The starting design is a 67-residue minibinder against a DUF4333 domain-containing protein from Mycobacteriaceae; the target sequence used here may be one domain of it.

Target sequence: MTTTRKLGAAALIATGLLSFGMSGCSSKEDKKAADDKKSSTSSAPSMSAADLQKSLANRISTATPPQSITCPGDLIGEVGKTEACEVMVNDTTSVQANVTVTGVNGSNIQYDFTPSMTQAQLEKAFSANVSADVTCDAGLDGRVGSSTTCQVSKDGTTDSTTVSVSKVQGLYMSLSTSQS

Starting binder sequence: ELLDYEIEMFPGLNVSFVRDKNGKYYFSESGNINLYDKEKKEQGREVSEEEFEKLKKEYDEEFEKLQ

Predicted structure:
Amino acid sequence: MTTTRKLGAAALIATGLLSFGMSGCSSKEDKKAADDKKSSTSSAPSMSAADLQKSLANRISTATPPQSITCPGDLIGEVGKTEACEVMVNDTTSVQANVTVTGVNGSNIQYDFTPSMTQAQLEKAFSANVSADVTCDAGLDGRVGSSTTCQVSKDGTTDSTTVSVSKVQGLYMSLSTSQS
Amino acid sequence: ELLDYEIEMFPGLNVSFVRDKNGKYYFSESGNINLYDKEKKEQGREVSEEEFEKLKKEYDEEFEKLQ
Repeated sequence: MTTTRKLGAAALIATGLLSFGMSGCSSKEDKKAADDKKSSTSSAPSMSAADLQKSLANRISTATPPQSITCPGDLIGEVGKTEACEVMVNDTTSVQANVTVTGVNGSNIQYDFTPSMTQAQLEKAFSANVSADVTCDAGLDGRVGSSTTCQVSKDGTTDSTTVSVSKVQGLYMSLSTSQS
Repeated sequence: ELLDYEIEMFPGLNVSFVRDKNGKYYFSESGNINLYDKEKKEQGREVSEEEFEKLKKEYDEEFEKLQ
């Protein structure tokens, strides 16, 4: 080797769908040389947490901008790298924007994001919407059919309900409930 | 008593759709629902099944435009 090449990256998607980087090949890889460290420091772009927050704000529907977006770290421009940012929609409702890098073109980092609600986020938002105390067994992933059980209590009465994700678009999730 | 309530809401909701156990339909333009208000003052407005389905279609279409 010294041959390095890289190999390029090409293995990104090969087959199956995506495969994953199973070394395609590769080969390789990883090689030459300083490539590994350089690709993350000198040749791989990154977004600072502040730049990622601004980028997310520009991609979210702007009819009602969020009150804040907080990303805990930088997004490194390598396919598969992730950051989970908190998006506060209003005083009672926030969600996670789970960012994943999907491609890099020069200094341009391409990413997708999916929503989720932590247990605490779900409890706070649902409690405000139904005007009752809510305790849930877990949060919700941003995937249609994700569900959890919550206990809803008010005025000495407690009822159990299942809360499910019925639709997802960008950061927006529709939640459906039933009490049977 | 609250069996068969179906509520559809968004995080930070501005609207909610409710179908109760008696087959009645409600639409809340604030998104808030009080499941324990026996006088029904805070359930949103009662709507016909036809209007409920029309509103759901309209909001489903707006939902699909979101990013």

Here is how it sits. The binder's first strand runs alongside a strand of the target: I7 and M9 pair backbone to backbone with the target's T177 and L175, and M9 also packs against the target's F126 and N129. Next to them, E8 forms a salt bridge with the target's K167. The first helix covers the same lysine with D60 and F63, and F63 reaches on to the target's Y172 and M173. A loop brings in I33, which pairs with the backbone of the target's N129, and Y36, which packs on V152, K154 and T157 of the target. L2, near the front end, lies on the target's D159.

The structures are models, and every effect on binding reported below comes from a computed interface score, with no experiment behind it.

Each design below changes the parent, meaning the best design so far.

**Design 1: N32T + I33W + N34I**

Under N32T + I33W + N34I, the interface with the target is predicted to become weaker. These are neighbors in the loop beside the target's N129. In the parent, I33 pairs with that residue's backbone, while N32 and N34 make only light contact. In the variant, the model can't place any of the three new side chains reliably, so there are no new contacts to compare. One possible reason is that bulky tryptophan fits poorly here, but the edits came together and the contacts can't settle it. The parent stays as it was.

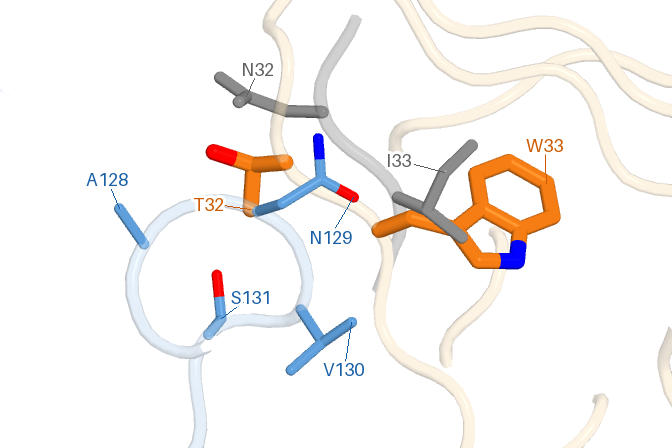
Close-up of I33W and N32T, with the old side chains in gray, the new ones in orange and the target's A128, N129, V130 and S131 in blue. In every panel, a dashed line is a polar contact in that particular model; the text follows the consensus of the predictions, so the two can differ.

**Design 2: L2H + I7S**

In the event of L2H + I7S, affinity for the target will probably decrease, and by a large margin. L2 sits in the front loop against the target's D159; I7 is in the first strand, paired with the backbone of the target's T177. Both edits swap a greasy side chain for a more polar one, and the model no longer finds a dependable position for either residue. Lost hydrophobic character is a plausible cause, though the pair can't be separated. Neither edit is kept.

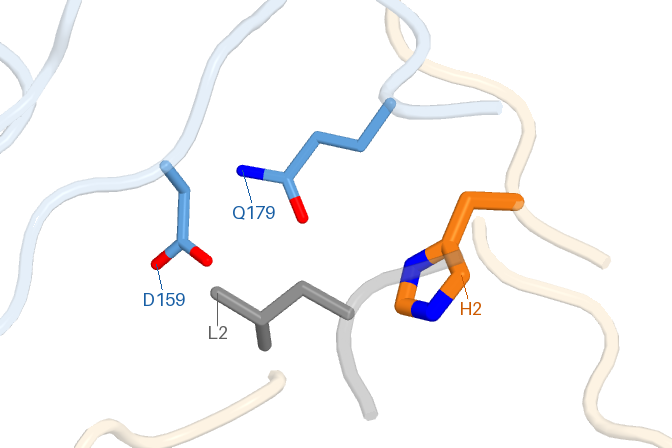
Close-up of L2H, with the variant laid onto the earlier design's pose and the target's D159 and Q179 shown.

**Design 3: P11N + D60Q**

For the P11N + D60Q variant, the predicted binding affinity holds steady. P11, in the loop after the first strand, only grazes the target's T93 and M173; as asparagine, its side chain hydrogen-bonds to the backbone of M173. On the helix, D60 has a salt bridge with the target's K167. Glutamine still packs on that lysine, but it has no charge to offer. The gain and the loss may offset each other, or each may matter little. The parent is unchanged.

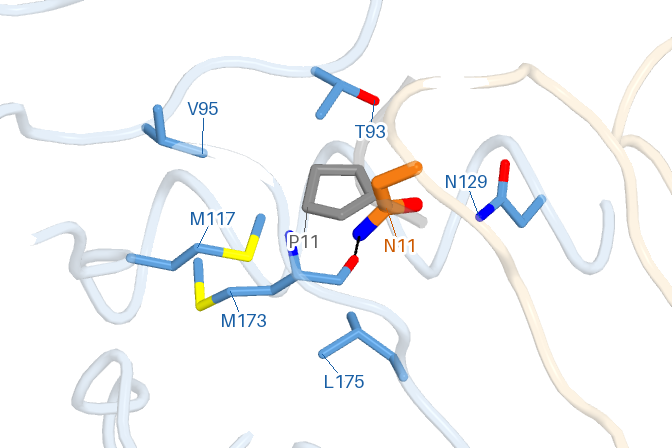
Close-up of P11N, with the target's T93, V95, M117, N129, M173 and L175 shown.

**Design 4: L2F + N32I**

Predicted binding of this binder to the target, given L2F + N32I, rises. At position 2, leucine touches only the target's D159. Phenylalanine spreads over F126, V130, V152, D159, T161 and T177, and its backbone hydrogen-bonds to D159. Position 32 changes far less: isoleucine, like asparagine, makes only light contact around the target's N129. The larger apolar ring at position 2 is the likelier source of the gain, though no variant tests it alone. Both edits carry forward into the new parent.

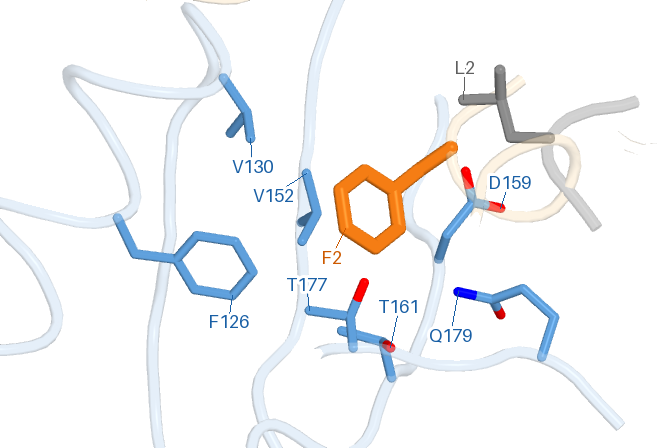
Close-up of L2F, with the old binder laid onto the new pose and the target's F126, V130, V152, D159, T161, T177 and Q179 shown.

**Design 5: L3M + N34Q**

The model suggests that L3M + N34Q leaves affinity for the target lower than before. L3, next to F2 in the front loop, packs on the target's D159 and Q179; methionine keeps only Q179. In the other loop, N34 just brushes the target's S131, while glutamine picks up a hydrogen bond to K154. That new bond evidently doesn't rescue the design, and the small loss at position 3 is a thin explanation for the drop. Both edits are dropped.

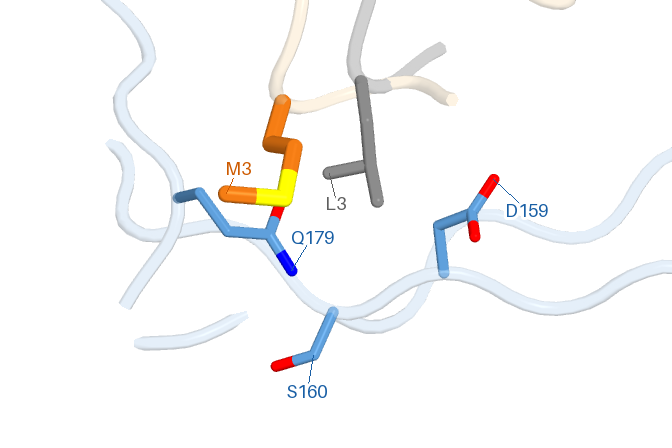
Close-up of L3M, with the target's D159, S160 and Q179 shown.

**Design 6: F2L + I7L + E8A**

Under F2L + I7L + E8A, the interface with the target is predicted to become much weaker. The whole binder shifts. L2 gives up the broad packing of F2 and only grazes the target's Q179. L7 now pairs with the target's L175, which was M9's partner, and M9 loses that pairing. A8 has no lasting contact, whereas E8 had a salt bridge with K167 and a hydrogen bond to S174. Alanine can't replace that negative charge, which probably hurts, but the shift and the three edits can't be untangled. The parent stands.

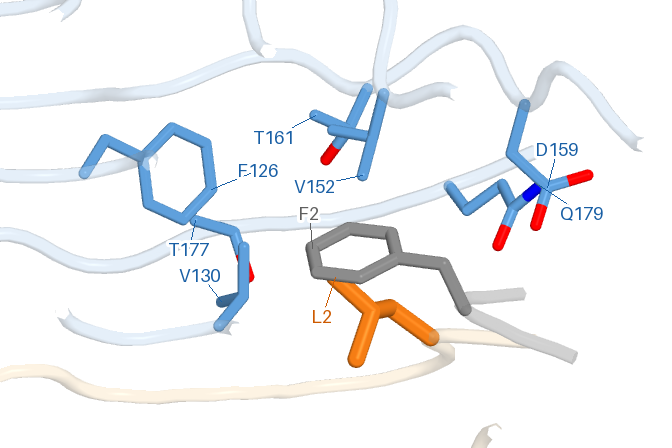
Close-up of F2L, with the target's F126, V130, V152, D159, T161, T177 and Q179 shown.

**Design 7: L3Q + G12M + I33F**

In the event of L3Q + G12M + I33F, affinity for the target will probably stay put. Q3 keeps its packing on the target's D159, and its backbone hydrogen-bonds to Q179. G12, in the loop after the first strand, barely meets the target; methionine packs on V89, T93 and Y172. F33 keeps the backbone pairing with N129 that I33 had. The added packing at position 12 brings no visible benefit, and the contacts don't say why. Nothing is carried forward.

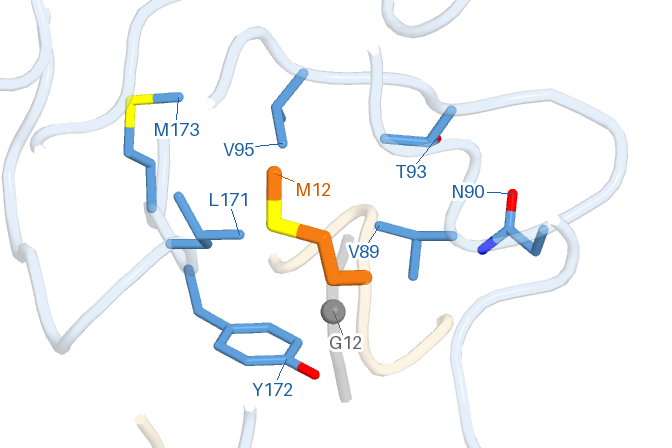
Close-up of G12M, with the target's V89, N90, T93, V95, L171, Y172 and M173 shown.

**Design 8: F10M + L66A**

For the F10M + L66A variant, the predicted binding affinity declines. F10, at the end of the first strand, packs on the target's K167 and S174; methionine makes only slight contact there. L66, near the back end, packs on the target's Y172, and its backbone hydrogen-bonds to Q169. Alanine keeps the packing but not the bond. E8, which isn't edited, also loses its salt bridge with K167. Both new side chains lack something the old ones had, an aromatic ring in one case and bulk in the other, and either could be responsible. The parent keeps F10 and L66.

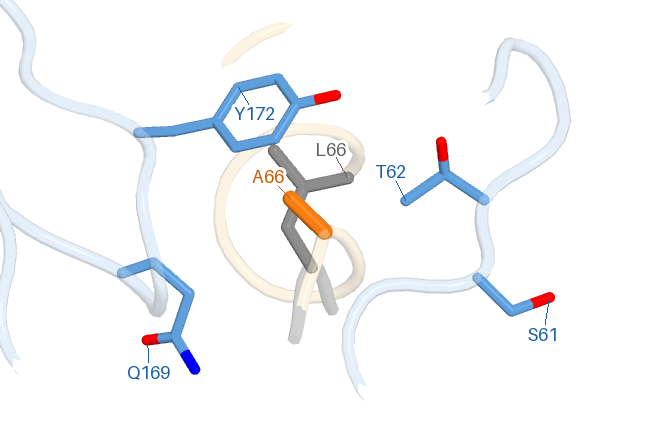
Close-up of L66A, with the target's S61, T62, Q169 and Y172 shown.

**Design 9: F2Y + E8Q + E64F**

Predicted binding of this binder to the target, given F2Y + E8Q + E64F, drops. The pose moves again. Y2 loses all the packing F2 had and keeps only a backbone hydrogen bond, now to the target's Q179. Q8 still packs on K167 but can't form a salt bridge with it. F64, on the helix, gains packing on K167 and Q169. I7 loses its pairing with T177, which Y5 takes over. The extra hydroxyl on Y2 may suit this apolar site poorly, but that is a guess within a bundle of edits. None of them is kept.

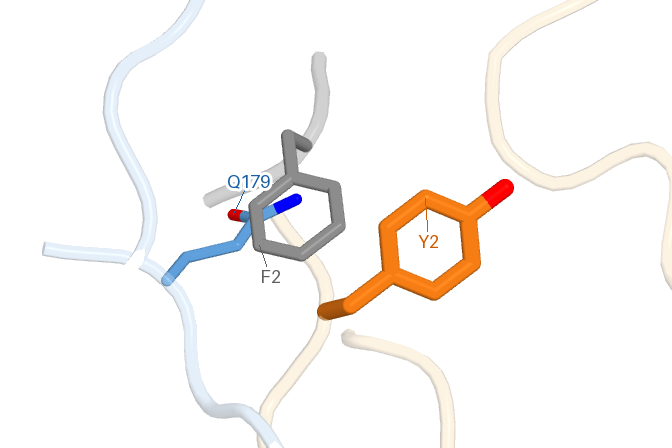
Close-up of F2Y, with the old binder laid onto the new pose and the target's Q179 shown.

**Design 10: P11V + I33V**

The model suggests that P11V + I33V leaves affinity for the target higher than before. P11 packs on the target's T93. Valine packs on V89, M173 and L175 instead, and pairs with the backbone of M173, which extends the strand pairing. Proline lacks the backbone N–H that such pairing often uses, so this edit makes chemical sense. V33 keeps the backbone pairing with N129 and packs on it too. The two aren't tested apart. Both carry forward.

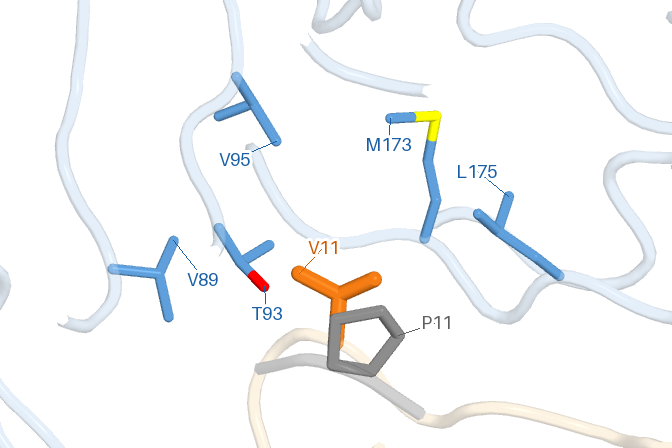
Close-up of P11V, with the target's V89, T93, V95, M173 and L175 shown.

**Design 11: G12E**

Under G12E, the interface with the target is predicted to become weaker. This is a single edit, so the effect belongs to it. G12 barely meets the target's T64, Y172 and M173. Glutamate gains a good deal on paper: packing on V89, V95 and Y172, and a side-chain hydrogen bond to the backbone of M173. The likely problem is a negative charge set among mostly apolar neighbors. The parent keeps its glycine.

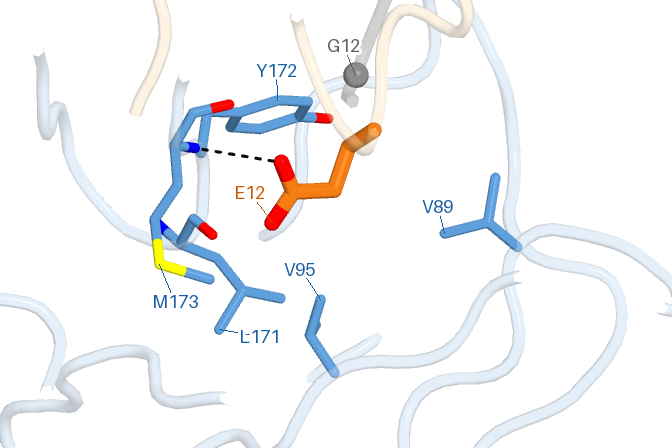
Close-up of G12E, with the target's V89, V95, L171, Y172 and M173 shown.

**Design 12: L3N + M9L + F10Y**

In the event of L3N + M9L + F10Y, affinity for the target will probably increase. N3 trades packing on the target's D159 and T161 for packing on Q179. L9 does just what M9 did, packing on N129 and pairing with the backbone of L175. Y10 keeps the ring on K167, adds a hydrogen bond to that lysine and packs on S174. The tyrosine shows the clearest new contact, and its hydroxyl is a reasonable match for the lysine, but credit can't be assigned within the trio. All three edits join the parent.

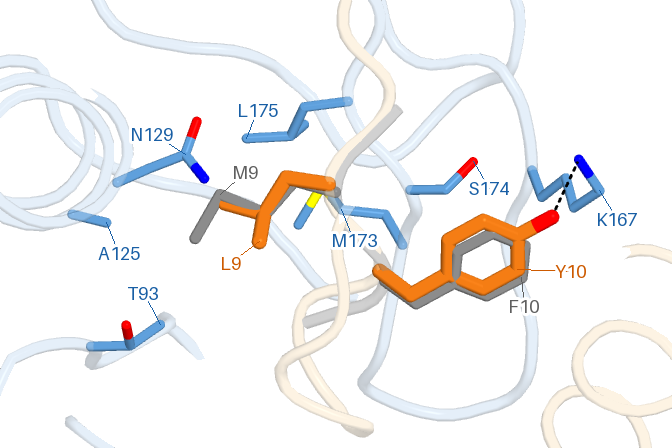
Close-up of M9L and F10Y, with the target's T93, A125, N129, K167, M173, S174 and L175 shown.

**Design 13: G12E**

For the G12E variant, now on the updated parent, the predicted binding affinity declines sharply. Glutamate again packs on the target's V89 and Y172 and hydrogen-bonds to the backbone of M173. This time its neighbors suffer: V11 loses its pairing with M173, E8 its salt bridge with K167, and Y10 its hydrogen bond to the same lysine. The earlier inference still fits, that a charge is unwelcome beside these apolar residues. Glycine stays.

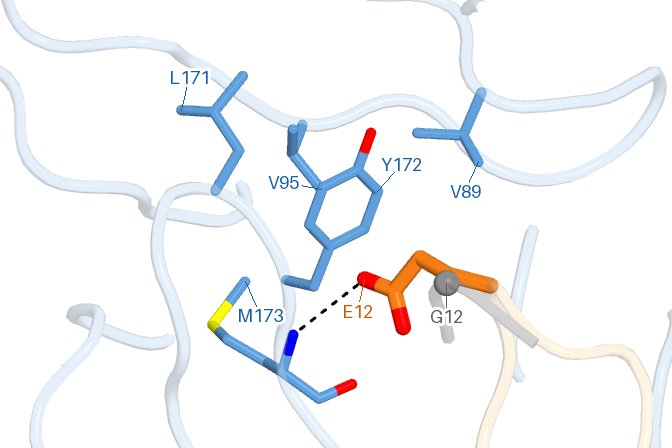
Close-up of G12E on the updated parent, with the target's V89, V95, L171, Y172 and M173 shown.

**Design 14: E1D + N14Y**

Predicted binding of this binder to the target, given E1D + N14Y, stays level. Position 1 remains acidic and close to the target's D159, a like charge. N14, in the second strand, barely reaches the target's N90; tyrosine packs on V89 and N90, and its side chain hydrogen-bonds to the backbone of V89. The contacts don't explain why this adds nothing. The parent is unchanged.

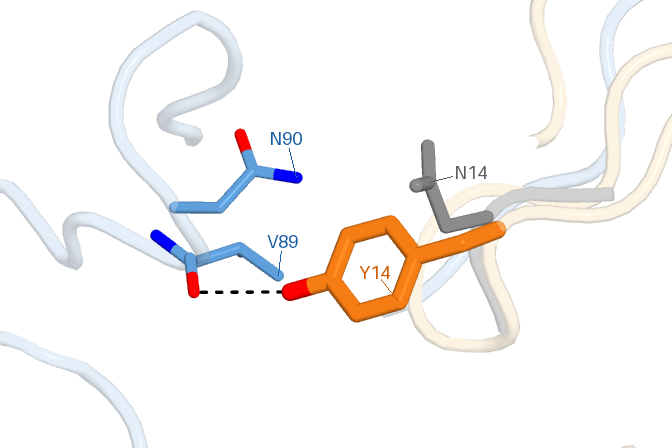
Close-up of N14Y, with the target's V89 and N90 shown.

**Design 15: N34D**

The model suggests that N34D leaves affinity for the target higher than before. The edit stands alone, so the gain is its own. N34 has no lasting contact in this parent. Aspartate packs on the target's S131 and forms a salt bridge with K154, even as F2 loses its packing on F126 and V33 its packing on V130. Opposite charges meeting is the simplest explanation. N34D carries forward.

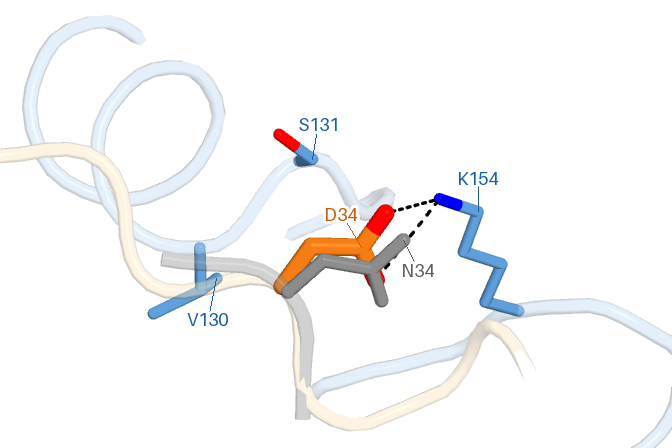
Close-up of N34D, with the target's V130, S131 and K154 shown.

**Design 16: K56Q**

Under K56Q, the interface with the target is predicted to become neither stronger nor weaker. K56, on the helix, lies near the target's K167, and both are positively charged. Glutamine removes that clash of charges and makes no lasting contact of its own. The repulsion was probably too weak to matter. The parent keeps K56.

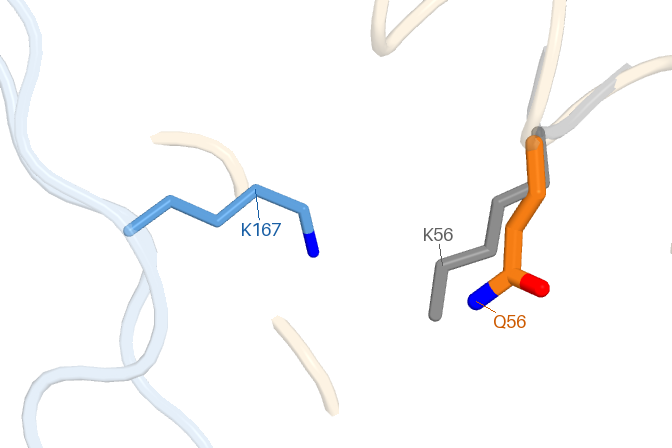
Close-up of K56Q, with the target's K167 shown.

**The best design, and what this target wants**

The best design overall is the parent after N34D. It carries L2F, L3N, M9L, F10Y, P11V, N32I, I33V and N34D, and its predicted binding is far stronger than the starting design's.

Final binder sequence: EFNDYEIELYVGLNVSFVRDKNGKYYFSESGIVDLYDKEKKEQGREVSEEEFEKLKKEYDEEFEKLQ

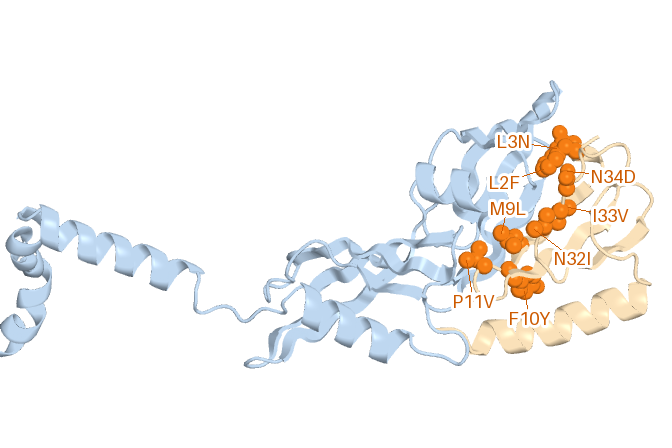
The whole final complex, with the target in pale blue, the binder in pale orange and the side chains that differ from the start as orange spheres.

The predictions favor a binder that treats this target as a strand to pair with, flanked by lysines and apolar patches.

Along the first strand, positions 7, 9 and 11 pair with the backbones of the target's T177, L175 and M173. Apolar side chains suit them: isoleucine at 7, leucine or methionine at 9, valine at 11. Serine or leucine at 7 appeared only in designs that fell badly, always with other edits.

Position 2 favors phenylalanine, which covers the target's V130 and V152. Histidine, leucine and tyrosine there all came with losses, though never alone.

The target's lysines call for partners. The clearest lesson is aspartate at 34 for K154, since that edit was tested by itself; glutamine, which is uncharged, came with a loss in a pair. For K167, keep glutamate at 8, as alanine and glutamine both sat in weaker designs, and an aromatic at 10, where tyrosine also adds a hydrogen bond. D60 helps hold K167 in the model, yet exchanging it alongside P11N cost nothing overall.

Position 33 works mainly through its backbone, pairing with the target's N129. Valine, isoleucine and phenylalanine all keep that pairing; tryptophan came with a loss. Y36 and F63 make broad contacts but were never varied, so their importance is only presumed.

Above all, avoid a negative charge at position 12, which lowered predicted binding both times it was tried alone. And don't judge an edit by new contacts only: G12E, G12M and N14Y all gained some without any predicted improvement.